Researcher: An exposed aspartate sits beside a patch of valines on the helical surface of our target, an AbiV family abortive infection protein from Cnuibacter physcomitrellae.

The target sequence is: MAELQQSQRVAFVVEADAAGSLLRDARYLISRMRYAVNDVHSVLAVGSIGVEKLLKLSLGAARLRDGSPWPQLSELKKVGHGVEALDQTVRAELEAGIVDATRPHQIRDALNELDADSTWPRMVAAFDNYGRSGRFHFLNWLADGPDSASSPFGEWQDLETHVAHERPELALAWRSADASDRAEARSTTNEIALRSLATWQAALYAGWRNGAFGDLAQQSSSAIKPE

The starting nanobody is: QVQLQESGGGLVQPGGSLRLSCAASGSGFELYTLGWYRQPPGKQREWVATITGRGTKIYADSVKGRFAISRDNAKNTVYLQMNDLKPEDTAVYYCNALLGKKNSWGQGTQVTVSS

In silico complex, binder last:
Amino acid sequence: MAELQQSQRVAFVVEADAAGSLLRDARYLISRMRYAVNDVHSVLAVGSIGVEKLLKLSLGAARLRDGSPWPQLSELKKVGHGVEALDQTVRAELEAGIVDATRPHQIRDALNELDADSTWPRMVAAFDNYGRSGRFHFLNWLADGPDSASSPFGEWQDLETHVAHERPELALAWRSADASDRAEARSTTNEIALRSLATWQAALYAGWRNGAFGDLAQQSSSAIKPE
Amino acid sequence: QVQLQESGGGLVQPGGSLRLSCAASGSGFELYTLGWYRQPPGKQREWVATITGRGTKIYADSVKGRFAISRDNAKNTVYLQMNDLKPEDTAVYYCNALLGKKNSWGQGTQVTVSS
Repeated sequence: MAELQQSQRVAFVVEADAAGSLLRDARYLISRMRYAVNDVHSVLAVGSIGVEKLLKLSLGAARLRDGSPWPQLSELKKVGHGVEALDQTVRAELEAGIVDATRPHQIRDALNELDADSTWPRMVAAFDNYGRSGRFHFLNWLADGPDSASSPFGEWQDLETHVAHERPELALAWRSADASDRAEARSTTNEIALRSLATWQAALYAGWRNGAFGDLAQQSSSAIKPE
Repeated sequence: QVQLQESGGGLVQPGGSLRLSCAASGSGFELYTLGWYRQPPGKQREWVATITGRGTKIYADSVKGRFAISRDNAKNTVYLQMNDLKPEDTAVYYCNALLGKKNSWGQGTQVTVSS
């Protein structure tokens, strides 16, 4: 019973398309960000759902690869919306699948690029917070008063601060009295962030395309190709 | 609410090729996930191939590498190119269109692979 029923195979590919579309939309929204305080909510909403879908599909595909049935609803409920831990689990499954990959060097190169990306850990943390409870952060605050829980806006601001901290010219542009310099800084920051999401997606794509998540993911891999 | 009609079936020798077509009428063809299924003599209907609205394609193991699904949204048509046909490919082939709970089937077209 390690096989999916025909309706489940169709559902997998439909969900893969949805994940790919949401991740493309998230990168587009990042690229268009003008006022982070206002624009970040759509980035977090669309991005967290896209990341969650791709990770859950990858987890299920890895189970099928290993001869296990598709995860039961109870297992998926335990994972919930916590994409940071799920990302680590899926990373381990990807690494386990390299032994069977058609072109393992493509996977290793993509993982090396992802591991060199200091922005992605902050981005996945922001998506994780948003997906679990952070989307209601200030509603909770209005209801119960201030608390130490971080907001997803604050986590995205930490991400942008980190990006600037690593890049002295970008940090200077953000501080410039010239509005044109600050607009260019916004655009550069957006480009770095969207490339971080694309780098993460490319690692999963390399895994799917090369068979590290089994045949169904391999056949479906064009749905999640970063563009 | 789409209506589907298959064509292109027939008799072919082993190793031969056929191209099945399925014309859709009704609105929203581009939104549907389209598929081909087949029912061999005396057996249950089985899945063959699927193509999503974005063009993502998946195949049953028994036909992978030999069959190719495609769609032409301008013509509201889905195709199944069948190459290197084998006697076990003999079946009535059905077109399917799925959008949410909407699940439409064609009437089928007979493919017979026999020497």

How do they meet?

Modeller: All structures and shifts in binding here are predictions, not measurements. Numbering runs sequentially along each chain. That aspartate, target Asp17, hydrogen-bonds with Thr52 and Thr56 in the binder's CDR2, while binder Thr33, Thr50 and Ile58 cover target Val14, Val10 and Val13, respectively.

Researcher: With Ile58→His and Tyr59→Asn, does the binder become less sticky?

Modeller: Yes, far less sticky in the prediction. In CDR2, Ile58 lies against target Arg9, Val13, Leu216 and Gln219, and Tyr59 makes a backbone hydrogen bond to that glutamine. The mutant has no reliable placement, so its contacts are unknown. Polar histidine may suit this partly greasy patch poorly.

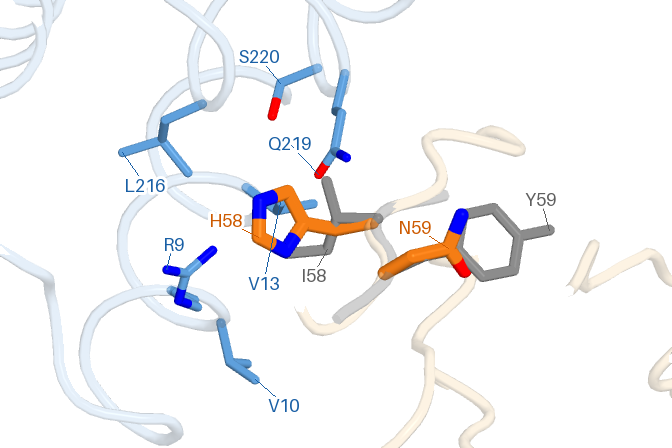
Ile58→His and Tyr59→Asn near target Val13, Leu216 and Gln219, with old side chains gray, new ones orange and target residues blue. Throughout, dashed lines are the polar contacts of just the one model drawn; only those that persist from model to model count as bonds in the text.

Researcher: Give a verdict on Thr56→Met with Ile58→Gln: tighter, looser or the same?

Modeller: Much looser, as modelled. Thr56 nestles against target Val13, Ser220 and Ala223 while bonding to Asp17. Methionine lacks its hydroxyl, and glutamine makes position 58 polar. Either could explain why no convincing complex emerges.

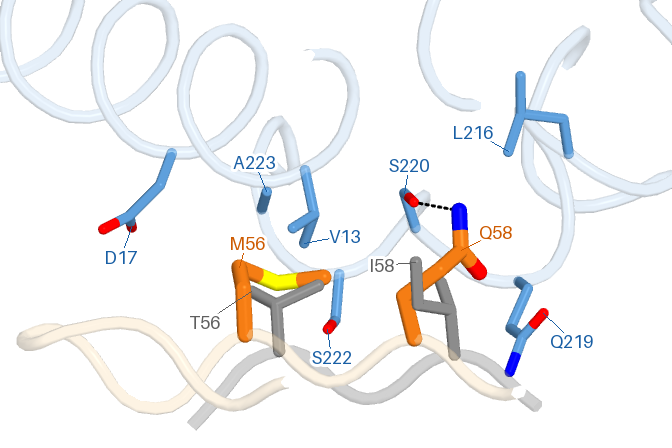
Thr56→Met and Ile58→Gln near target Val13, Asp17, Leu216 and Ala223.

Researcher: Would Thr56→Ile with Leu98→Ser hold the target more firmly?

Modeller: No, it is expected to hold far less firmly, with no dependable pose. Leu98, in CDR3, only grazes target Val10 beforehand. Isoleucine keeps threonine's branching but cannot hydrogen-bond to target Asp17, so I suspect position 56.

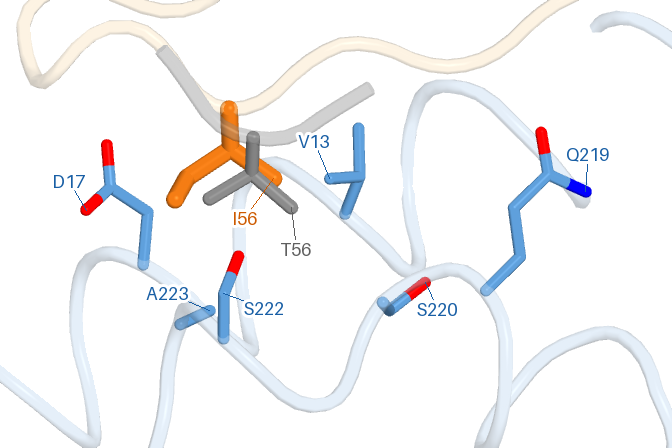
Thr56→Ile beside target Val13, Asp17, Ser220 and Ala223.

Researcher: Does Thr56→Leu with Leu98→Phe hurt binding?

Modeller: Yes, it badly hurts predicted binding, and the docking is uncertain. Leucine puts a larger, purely hydrophobic group where a hydroxyl meets target Asp17, perhaps leaving that charge poorly satisfied. The aromatic ring at 98 may contribute too.

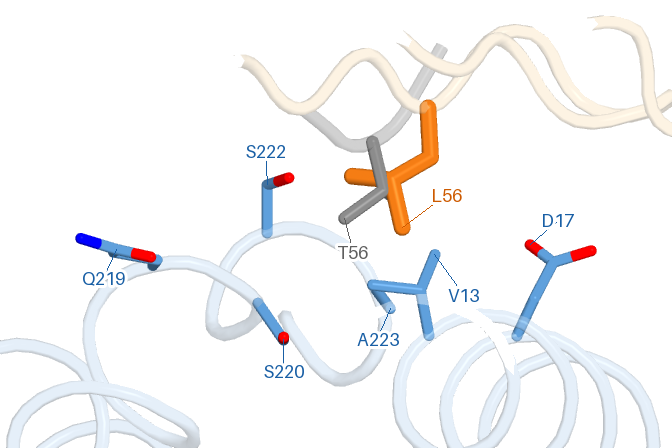
Thr56→Leu beside target Val13, Asp17, Ser220 and Ala223.

Researcher: Is the Ile58→Phe, Tyr59→Asp mutant worse than the working design?

Modeller: Yes, it is computed to be far worse, so the starting sequence stays. Without a trustworthy pose I can only infer why: phenylalanine may overfill isoleucine's space by target Val13 and Leu216, and aspartate replaces an aromatic ring with a charge.

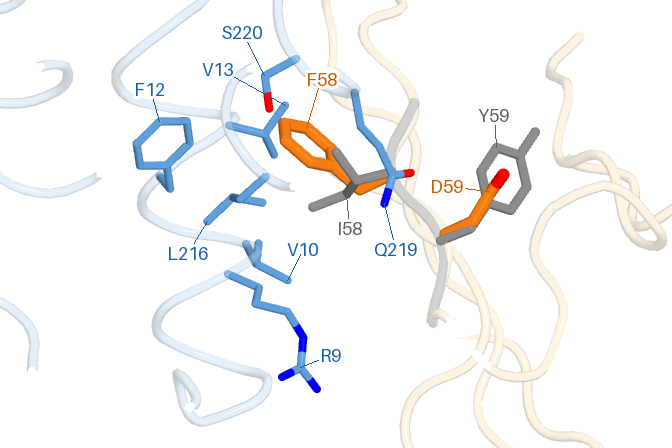
Ile58→Phe and Tyr59→Asp, overlaid on the earlier design's pose, near target Arg9, Val13, Leu216 and Gln219.

Researcher: With Thr50→Ile and Leu98→Val, is binding tightened or loosened?

Modeller: Tightened, by the look of the prediction, and both changes enter the working design. Position 50 in CDR2 shifts its packing from target Val10 to Arg9, and Val98 brushes target Gln6 instead of Val10. Binder Thr33 now reaches Val10, while binder Tyr37 and Asn96 gain hydrogen bonds to Gln6 as Trp47 stops packing against it. A subtle reseating may be the benefit, though neither change alone can claim it.

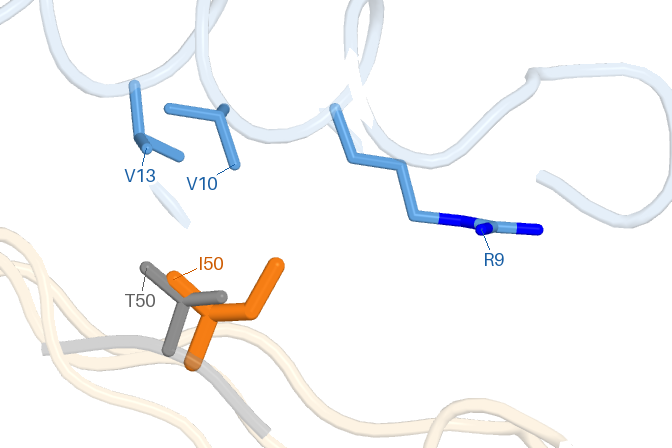
Thr50→Ile beside target Arg9, Val10 and Val13.

Researcher: Do Thr33→Trp and Thr56→Ala make the binder less sticky?

Modeller: Yes, much less sticky as computed, with no clear binding arrangement. Thr33 in CDR1 rests on target Val10, where tryptophan may be too bulky. Alanine at 56 also removes the hydroxyl that bonds to target Asp17.

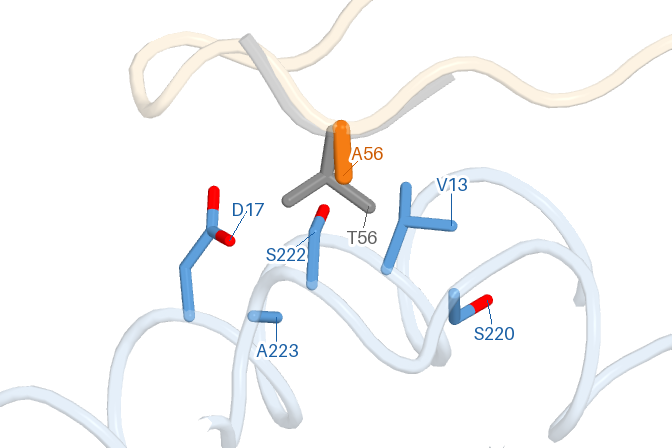
Thr56→Ala, overlaid on the earlier design's pose, near target Val13, Asp17 and Ser220.

Researcher: Your verdict on Thr56→Ala with Val98→Thr: tighter, looser or the same?

Modeller: Far looser, the prediction says, and its placement is unreliable. Val98 has only a glancing contact with target Gln6, and threonine is similar in size. Losing Thr56's packing and its bond to target Asp17 seems the likelier cause.

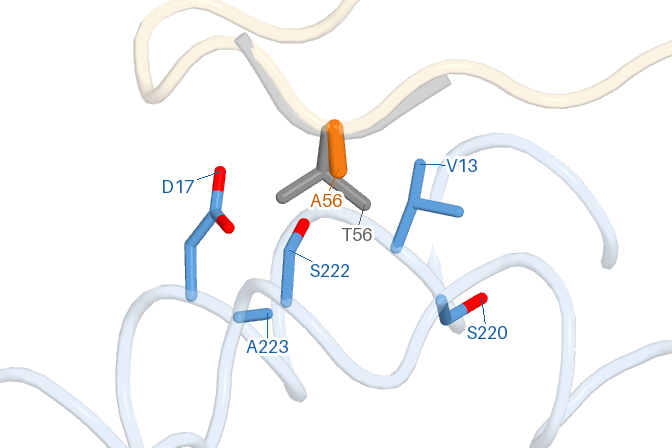
Thr56→Ala, superimposed on the earlier design's pose, beside target Asp17, Ser220 and Ala223.

Researcher: Would Arg54→Asn with Lys57→Leu grip more firmly?

Modeller: No, less firmly in the model. Arg54 in CDR2 hydrogen-bonds to target Ser21 and the backbone of Asp17. Asparagine still touches Asp17 but loses those bonds, probably because it is shorter. Its neighbour at 57 skims target Gln219 either way, and binder Trp105 gains a contact with target Gln6, evidently without compensating.

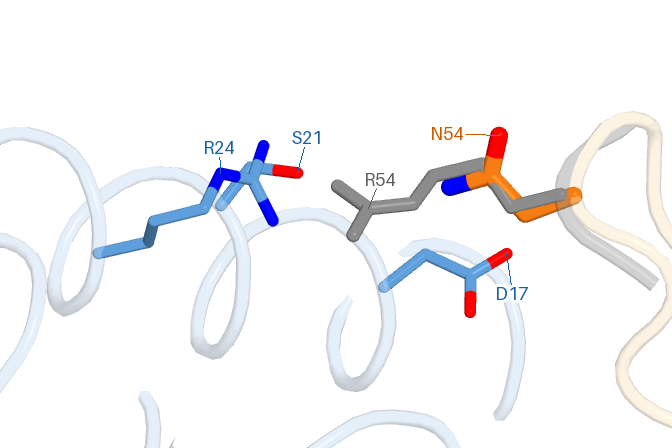
Arg54→Asn near target Asp17, Ser21 and Arg24.

Researcher: Does Leu31→Lys with Thr33→Val hurt binding?

Modeller: No, it is predicted to help, and both CDR1 changes are kept. Position 31 has no consistent target contact before or after. Valine keeps threonine's contact with target Val10 while trading a hydroxyl for a methyl, plausibly a better match for that hydrophobic surface. Binder Ile50 also gains packing against target Val13.

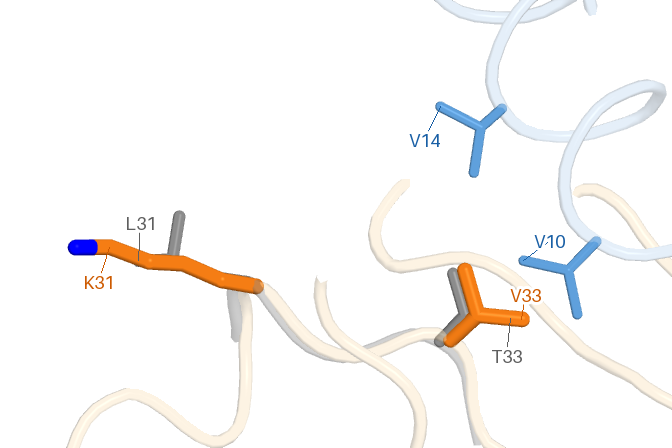
Thr33→Val and Leu31→Lys, shown with target Val10 and Val14.

Researcher: Is the Ile50→Thr, Asn103→Glu mutant worse than the working design?

Modeller: Yes, far worse in modelled binding. Ile50 spans target Arg9, Val10 and Val13, whereas threonine reaches only Val10. Asn103 in CDR3 hydrogen-bonds to target Gln6, but glutamate finds no lasting partner. Binder Tyr37 also lets go of Gln6, and Val33 of Val10, although Trp47 regains its Gln6 packing. Both lost packing and lost hydrogen bonds probably matter.

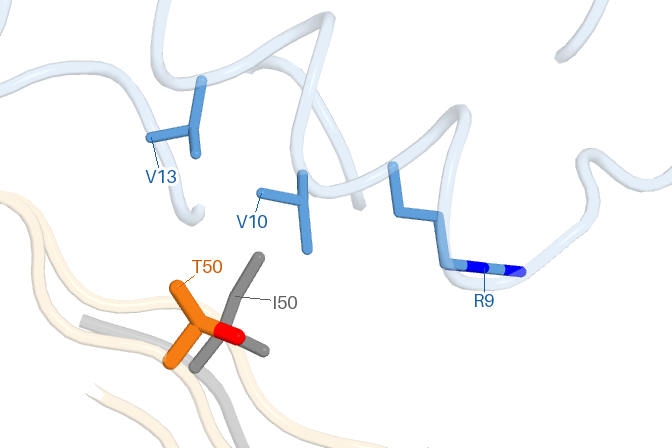
Ile50→Thr beside target Arg9, Val10 and Val13.

Researcher: With Ile50→Gln and Arg54→Asn, is binding tightened or loosened?

Modeller: Loosened, going by the prediction. Gln50 only grazes target Arg9 and Val10 and leaves Val13, suggesting that this spot prefers a hydrophobic side chain. Asn54 still touches target Asp17 but loses arginine's bonds to the Asp17 and Ala223 backbones. A new hydrogen bond from binder Tyr37 to target Arg9 apparently falls short of repaying this.

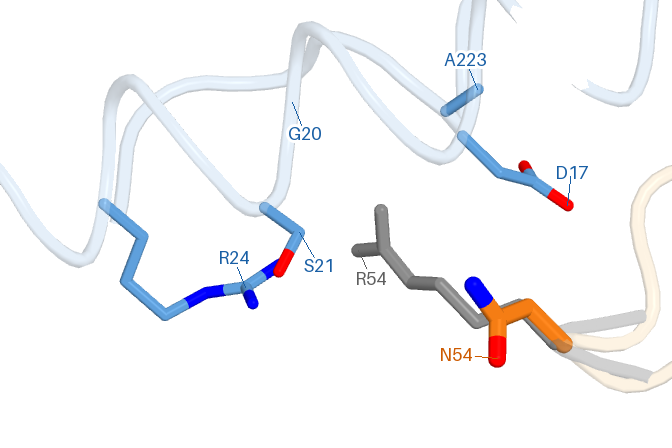
Arg54→Asn near target Asp17, Ser21, Arg24 and Ala223.

Researcher: With Arg54→Lys and Lys57→Ser, does the binder become less sticky?

Modeller: No, it is predicted to become stickier, and both changes are kept. Lys54 stays against target Asp17 and exchanges arginine's backbone bonds for a hydrogen bond to Ser21, while remaining near the like charge of target Arg24. Ser57, like the lysine it replaces, hardly meets target Gln219. These contacts do not clearly explain the gain.

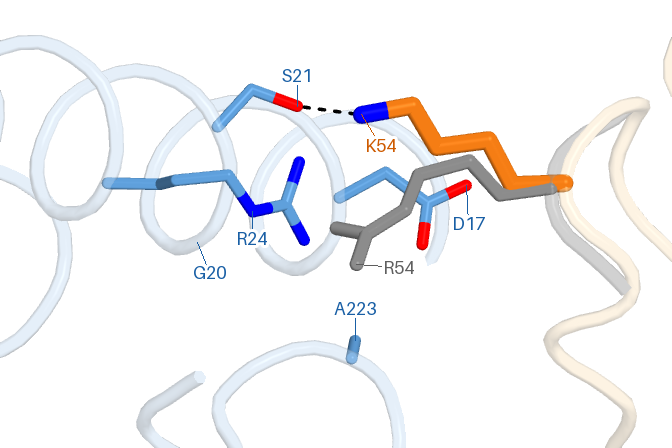
Arg54→Lys near target Asp17, Ser21, Arg24 and Ala223.

Researcher: And Thr52→Leu with Thr56→Asn: tighter, looser or the same?

Modeller: Much looser as computed, with no credible pose. Both threonines touch target Val13 while hydrogen-bonding to Asp17. Leucine cannot make that bond, and asparagine, though polar, may lack the shape to do both jobs.

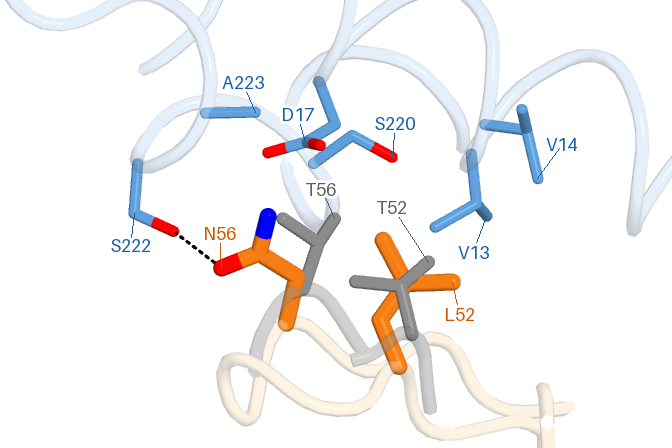
Thr52→Leu and Thr56→Asn near target Val13, Val14, Asp17 and Ala223.

Researcher: Which design comes out best overall?

Modeller: The one carrying Leu31→Lys, Thr33→Val, Thr50→Ile, Arg54→Lys, Lys57→Ser and Leu98→Val. It is predicted to bind far better than the start, with a confidently modelled interface.

Its sequence is: QVQLQESGGGLVQPGGSLRLSCAASGSGFEKYVLGWYRQPPGKQREWVAIITGKGTSIYADSVKGRFAISRDNAKNTVYLQMNDLKPEDTAVYYCNAVLGKKNSWGQGTQVTVSS

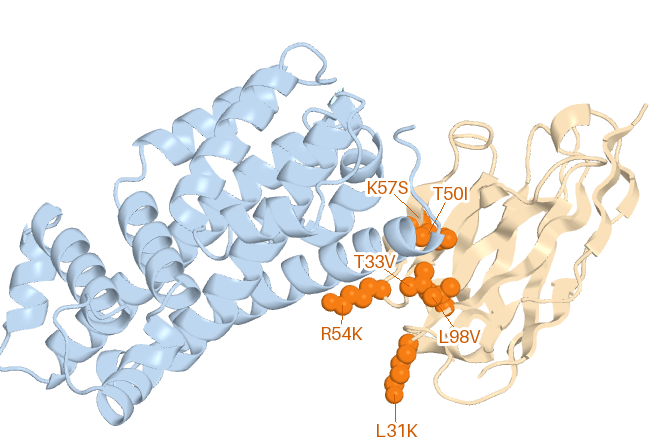
The final complex, with the target pale blue, the binder pale orange and side chains that differ from the start as orange spheres.

Researcher: So what does this target want from a binder?

Modeller: The changes come in pairs, so individual roles are inferences. The predictions favor an interface centred on CDR2, with small hydroxyl-bearing threonines at 52 and 56 facing target Asp17. They favor branched hydrophobic side chains, Val33, Ile50 and Ile58, across target Val10, Val13 and Leu216. At 54 they prefer a long, positive hydrogen-bond donor, despite nearby target Arg24. Around this core, binder Tyr37, Asn96 and Asn103 hydrogen-bond to target Gln6, the backbone of binder Tyr59 meets target Gln219, and binder Lys64 forms a salt bridge with target Asp215.

Above all, they argue against replacing Thr56, whether with something smaller, greasier or differently polar. They also disfavor mutants with polar residues at 50 or 58, large aromatics at 33 or 58, leucine at 52, asparagine at 54 or glutamate at 103.